Mutating a minibinder against a bacterial ferritin-like protein

The target is a bacterial ferritin-like domain-containing protein, and the sequence here may be just one domain of it. The site is a lysine-rich helical surface with some hydrophobic side chains and a neighbouring loop.

Target sequence: METLQELYEDSIKDIYNAEKQFLKAMPKLLKAARNESLKKAIESHIEQTKGQVARLEEAAKLGGFKPTGKVCLAAKGLVEETEEHLKEGKPGPVMDAAIVACAQKNEHYEIGTYGTIITWAEELGLKDAAKLLKDSLAEEESTDKQLSAVAKAEVNKQALSVVVEPPAPKKASSKSAKSGRASLK

Starting minibinder, 66 residues: QSRKELAEEFISFYLKKKKEKGEDLDADEAYNEFLAIRRAKNGKGEDAIDEEMFLMDILIAILFLD

Structure prediction before any mutation:
Amino acid sequence: METLQELYEDSIKDIYNAEKQFLKAMPKLLKAARNESLKKAIESHIEQTKGQVARLEEAAKLGGFKPTGKVCLAAKGLVEETEEHLKEGKPGPVMDAAIVACAQKNEHYEIGTYGTIITWAEELGLKDAAKLLKDSLAEEESTDKQLSAVAKAEVNKQALSVVVEPPAPKKASSKSAKSGRASLK
Amino acid sequence: QSRKELAEEFISFYLKKKKEKGEDLDADEAYNEFLAIRRAKNGKGEDAIDEEMFLMDILIAILFLD
Repeated sequence: METLQELYEDSIKDIYNAEKQFLKAMPKLLKAARNESLKKAIESHIEQTKGQVARLEEAAKLGGFKPTGKVCLAAKGLVEETEEHLKEGKPGPVMDAAIVACAQKNEHYEIGTYGTIITWAEELGLKDAAKLLKDSLAEEESTDKQLSAVAKAEVNKQALSVVVEPPAPKKASSKSAKSGRASLK
Repeated sequence: QSRKELAEEFISFYLKKKKEKGEDLDADEAYNEFLAIRRAKNGKGEDAIDEEMFLMDILIAILFLD
């Protein structure tokens, strides 16, 4: 990019794709989540994200360009990390904590990106676009605070209480029989 | 290939996976598998990004259809 206008347009296309990647991933997060407050937060954020996609379409229209044509590499990496947690773990409080962590990483990527793009829209004189982007930023900041509250009040405490008994040593222990061990979630 | 035909191919592929896996279907995995099949068949076509984004819109519609 050689101009601020080009950088702005490229960044709108980037976050537009990022929002769609995150939106596509959220149903699987919702299905995996067990904590009810976390599930409600994800449900609300799905609806907000649909609105954020629509605002990016309008912002591009106001700028005279199409929002399509780019794949966000950062979002791709964040989604892949989320997928790894979902495949490696099992439903339960520890998975809920991982889901919050992954969702907050997405939120903070978006908060940083929207914050930057808003300042560029303002310098370019795109006041109506800047207003739309600010509405989305406020929603992302609100979601981040909600996720932190759910984590601190419920999810992380529940995750801390999960223990797994180690398997009995084959020859070094005379204490427990293999059949007497129990695994806890 | 028209966008309609591409959408029908993907939807058919997705529904086949859904019948096979039911509630265990990983929608992201199915989407990426379909893209990999298309890349292998068509190479790195000039419209690859546009097709990827179009199919993402189709998947989003499937996921949030009531």

All structures and binding effects below are computed, not measured.

At the start, the binder's third helix lies against target Lys20, Leu23, Lys24 and Pro27, reaching the loop at Thr68 and Gly69 on one side and Ile46 and Lys50 on the other. Binder Asp26 pairs with target Lys28, and binder Asp28 with target Lys24 and Lys28. Each round mutates the running best and is compared with it.

In round 1, the sequence containing D47N+M53E is predicted to bind more tightly. Binder Met53 rests against target Tyr16, Thr68 and Gly69. Glu53 stays against Thr68, hydrogen-bonds to the Gly69 backbone and forms a salt bridge with target Lys20. Binder loop position 47 has no lasting contact either way, so a carboxylate beside a lysine is a plausible explanation, though neither mutation is tested alone. Both carry forward.

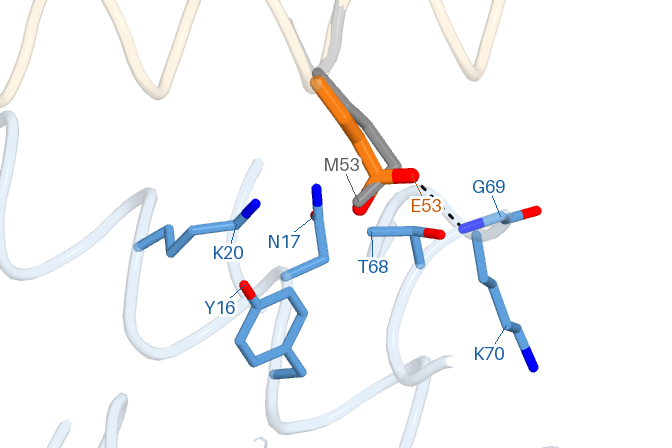
M53E near target Tyr16, Lys20, Thr68 and Gly69, with the old side chain gray, the new one orange and target residues blue. The close-ups each come from a single predicted structure, whose polar contacts are dashed; the description keeps to bonds found in a majority of the models.

If the binder is edited by E23N+Y31E+N32K in round 2, it is expected to bind more strongly. In its second helix, Tyr31 only grazes target Lys24, whereas Glu31 makes a salt bridge to it. Binder Asn23 turns a marginal contact with target Lys31 into a backbone hydrogen bond, and Lys32 just reaches target Glu83. Better charge pairing may contribute, and the trio becomes the running best.

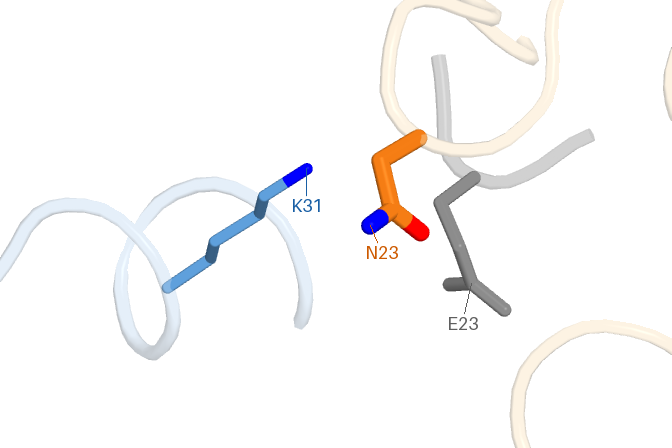
E23N beside target Lys31.

With E53Y+F64W in round 3, the modelled association deteriorates sharply. The variant cannot be placed reliably, so only the old contacts offer clues. Tyrosine lacks the charge that binder Glu53 offers target Lys20, and tryptophan may be too bulky where Phe64 nestles among target Leu23, Pro27, Ile46 and Lys50. Both are dropped.

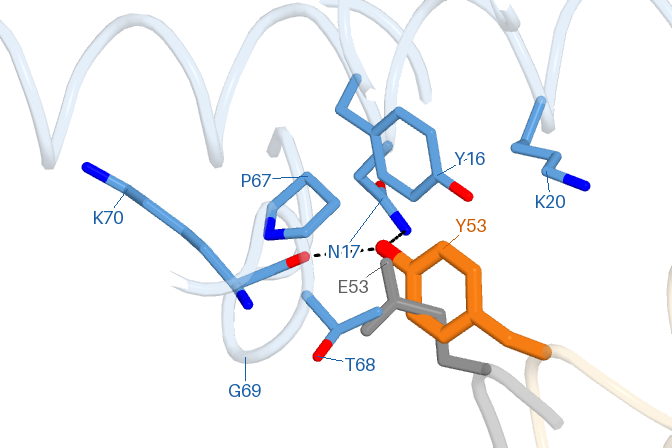
E53Y with target Lys20, Thr68, Gly69 and their neighbours.

Round 4's sequence, containing M56A+F64Y, is predicted to bind far more loosely and has no trustworthy bound structure. Alanine removes most of the side chain that binder Met56 lays across target Lys20, Gln21 and Lys24, while Tyr64 would bring a hydroxyl to a largely hydrophobic patch. Either could be costly, and the running best stands.

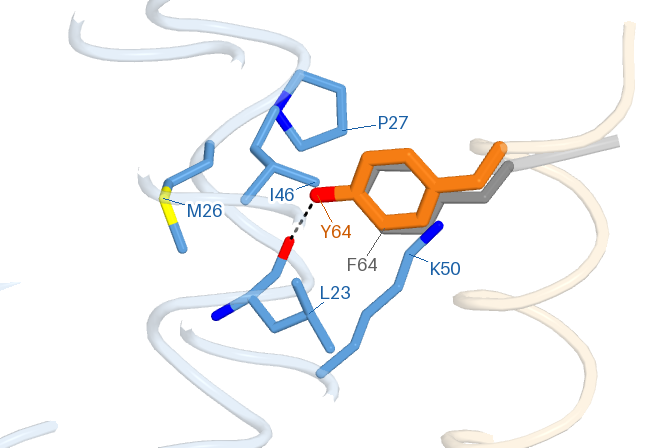
F64Y among target Leu23, Pro27, Ile46 and Lys50.

Edited by D28S+E29D+L59P in round 5, the binder is expected to bind much less strongly. Its placement is again uncertain. Serine cannot reproduce binder Asp28's salt bridges to target Lys24 and Lys28. Proline, which lacks a backbone NH, probably distorts the third helix where Leu59 meets target Lys24. Binder Glu29 has only a faint contact with target Lys87 to lose. None is kept.

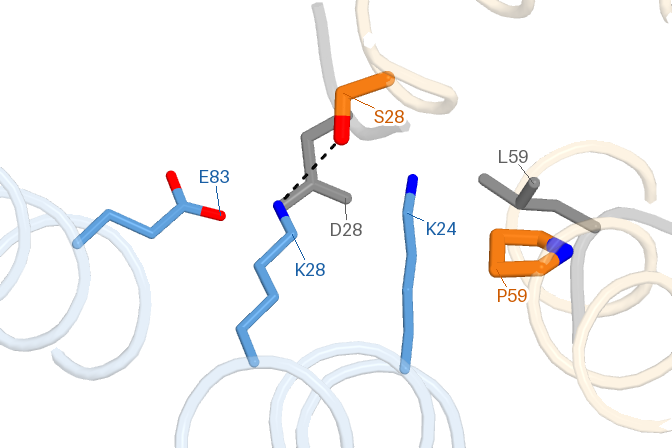
D28S and L59P with target Lys24, Lys28 and Glu83.

With E29R+E53A+I60L in round 6, the computed association weakens greatly. Binder Ala53 gives up the glutamate's hold on target Lys20, Thr68 and Gly69, and Arg29 finds no stable partner. Leu60 touches the same residues as Ile60, but nearby binder Leu63 leaves target Pro27. Lost polar contacts and shifted packing are both candidate causes, and the set is discarded.

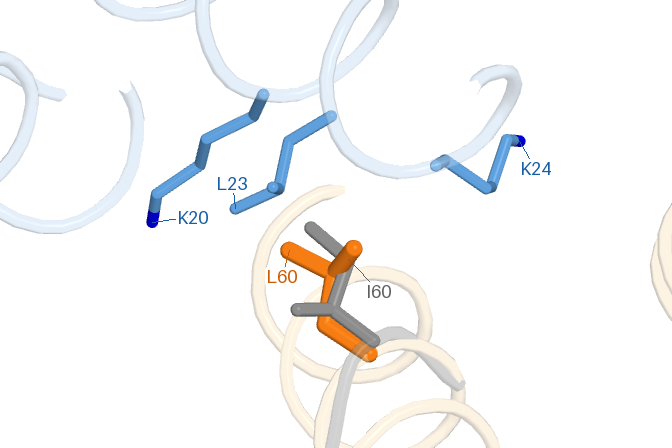
I60L against target Lys20, Leu23 and Lys24.

In round 7, the sequence containing E53K+F64Q is predicted to bind much more loosely, and no dependable complex emerges. Binder Lys53 would put a positive charge beside target Lys20, and Gln64 would offer a polar amide to target Leu23 and Ile46 in place of an aromatic ring. Both look like chemical mismatches, and neither carries forward.

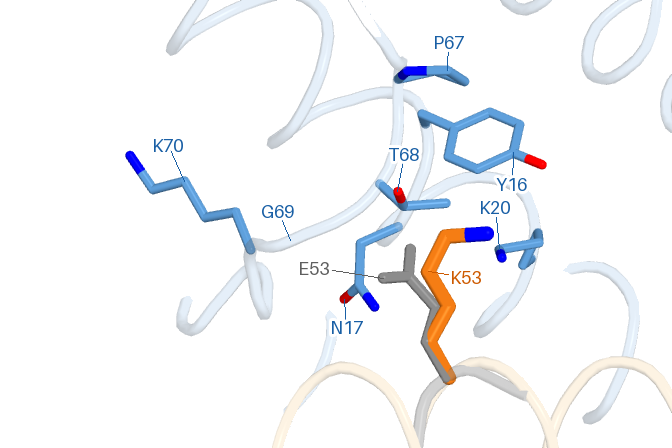
E53K laid onto the earlier design's pose, near target Lys20, Thr68 and Gly69.

If the binder takes D28N+D57L+L59I in round 8, it is expected to bind far less strongly. Binder Asn28 touches target Lys24 and hydrogen-bonds to its backbone, but the aspartate's salt bridges are gone. Binder Asp57's bridge to target Lys20 dwindles to a glancing leucine contact, while Ile59 still meets target Lys24. Removing acids opposite lysines is the likely problem, and the running best is unchanged.

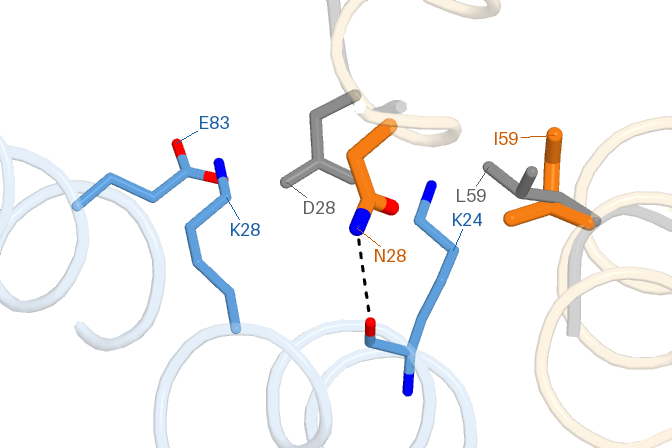
D28N and L59I with target Lys24, Lys28 and Glu83.

With D26E+I60L in round 9, the predicted association deteriorates. Binder Glu26 lies against target Lys28 without Asp26's salt bridge, and binder Asp28 loses its bridge to target Lys24. Leu60 keeps the contacts with target Lys20, Leu23 and Lys24. Even conservative swaps change reach or branching, which may upset the charge pairs here. Both are set aside.

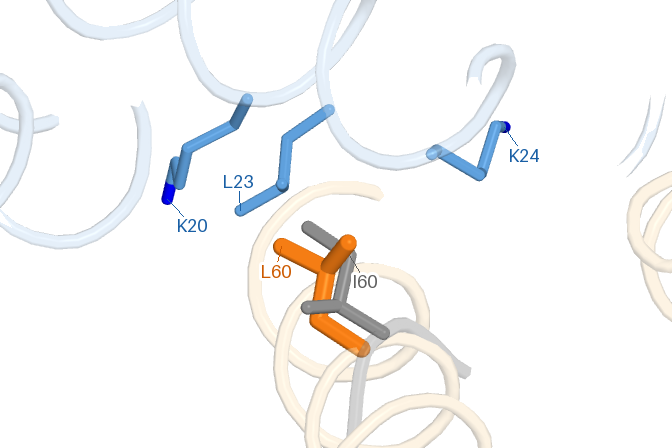
I60L beside target Lys20, Leu23 and Lys24.

Round 10's sequence, containing D26K+L59F, is modelled as binding far more loosely. Binder Lys26 no longer engages target Lys28, as like charges would suggest, while the larger Phe59 still leans on target Lys24. Binder Asn23 also loses its hydrogen bond to target Lys31, and Asp28 its bridge to target Lys24. Charge reversal, bulk or both could be responsible, and neither mutation stays.

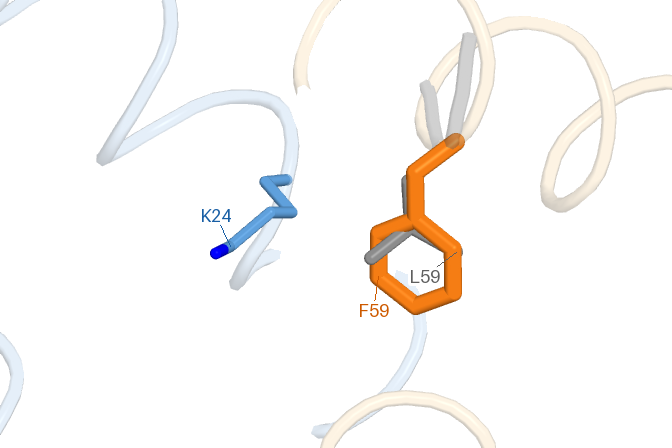
L59F next to target Lys24.

Edited by L59V+L65A in round 11, the binder is predicted to bind more strongly. The smaller Val59 keeps the contact with target Lys24, and binder position 65 has no persistent contact before or after. Binder Asp28 now rests against target Lys24, but Asn23's hydrogen bond and Asp26's salt bridge disappear, and binder Lys32 approaches the like-charged target Lys28. These contacts do not clearly explain the gain. Both mutations join the running best.

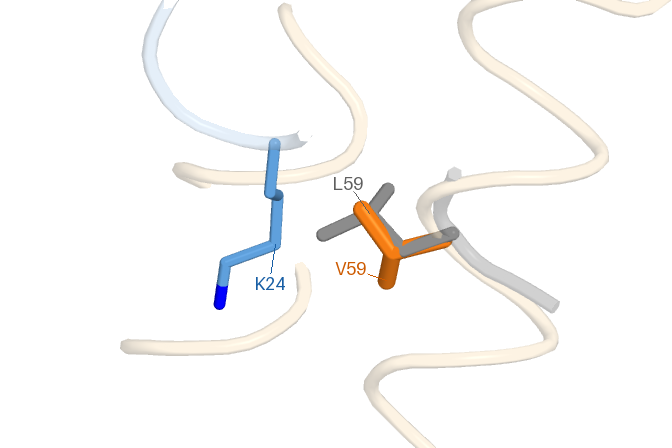
L59V next to target Lys24.

With E29D+R38L in round 12, the computed association improves. By now binder Glu29 pairs with target Lys28, and the shorter Asp29 does too. Binder position 38, also in the second helix, makes no regular contact as either residue. Binder Asp26 regains its bridge to target Lys28, so the benefit may be indirect, and shedding an arginine may suit this positive site. Both are kept.

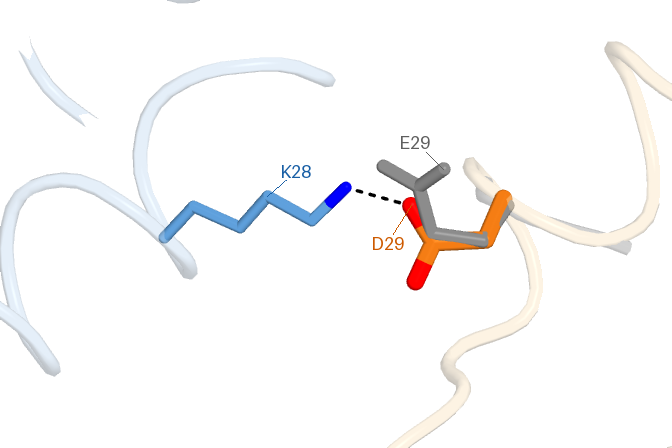
E29D beside target Lys28.

In round 13, the sequence containing I49E+F64L is predicted to bind much more loosely. Binder Ile49 sits against target Gly69, Lys70 and Val71, whereas Glu49 hardly reaches that loop. Leu64 retains target Leu23 and Lys50 but loses Pro27 and Ile46. Thinner packing at both ends of the helix appears to outweigh the return of binder Glu53's bridge to target Lys20, which has lapsed in the running best. The pair is rejected.

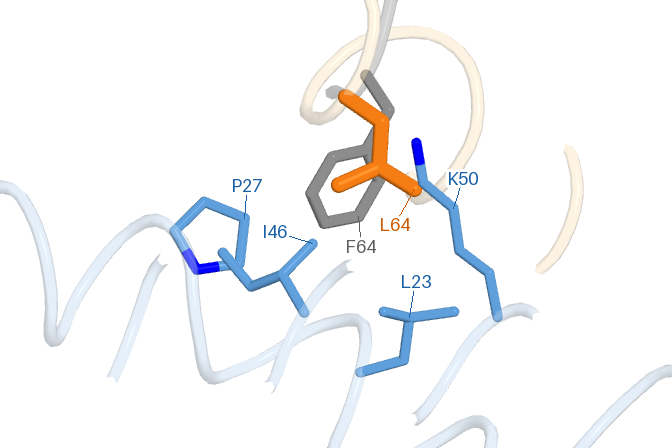
F64L among target Leu23, Pro27, Ile46 and Lys50.

If the binder is edited by D26Q+F64V in round 14, it is expected to bind less strongly. Neutral Gln26 gives up the bridge to target Lys28 and merely brushes Lys31. Val64 touches target Pro27, Ile46 and Lys50, adding a backbone hydrogen bond with the last, but misses Leu23. Target Lys24 also loses its bridge with binder Asp28 and its contact with Leu63. Poorer pairing and packing may both matter, and the running best remains.

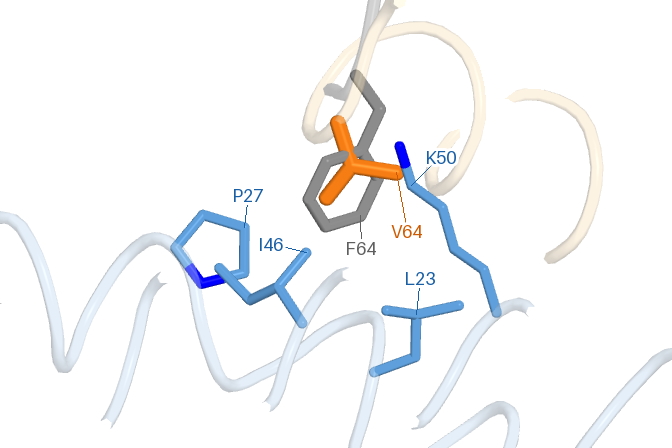
F64V among target Leu23, Pro27, Ile46 and Lys50.

With D28M+E31K+E52D in round 15, the predicted association falls off steeply, leaving no reliable bound arrangement. Binder Asp28 and Glu31 both pair with target Lys24, so making one neutral and the other positive plausibly replaces attraction with repulsion. Binder Glu52 only skims target Val71 beforehand. None is adopted.

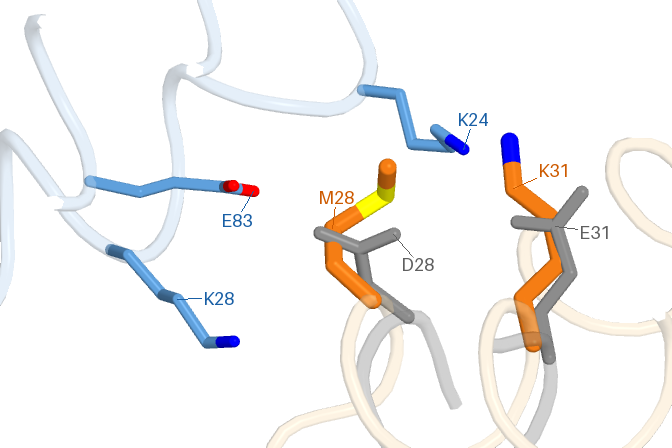
D28M and E31K laid onto the earlier design's pose, with target Lys24, Lys28 and Glu83.

The best design overall comes from round 12. It carries E23N+E29D+Y31E+N32K+R38L+D47N+M53E+L59V+L65A and is predicted to bind far better than the start, with a confidently modelled interface.

Final sequence: QSRKELAEEFISFYLKKKKEKGNDLDADDAEKEFLAILRAKNGKGENAIDEEEFLMDIVIAILFAD

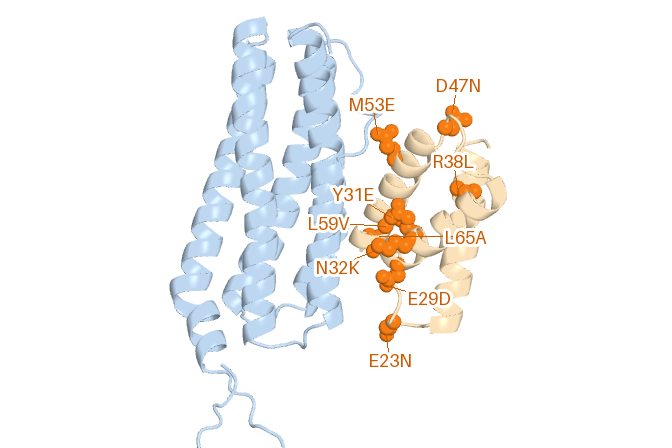
The final complex, with the target pale blue, the binder pale orange and side chains that differ from the start as orange spheres.

For this target, the predictions favor acidic side chains around a hydrophobic helix face. Binder Asp26 and Asp29 pair with target Lys28, Asp28 and Glu31 with target Lys24, and Asp57 with target Lys20. Binder Glu53 hydrogen-bonds to the target's Gly69 backbone, and binder Lys32 finds an opposite charge in target Glu83. The favored packing uses Ile49 against the target loop, Met56, a compact Val59, Ile60 and Leu63 around target Lys24, and Phe64 spanning target Leu23, Pro27, Ile46 and Lys50.

The predictions disfavor neutralizing or reversing those acids, putting proline in the third helix, and trimming Met56 or charging Ile49. Every variant replacing Phe64 or Ile60 also fares worse. Since the mutations always come in groups, each single-position preference is an inference.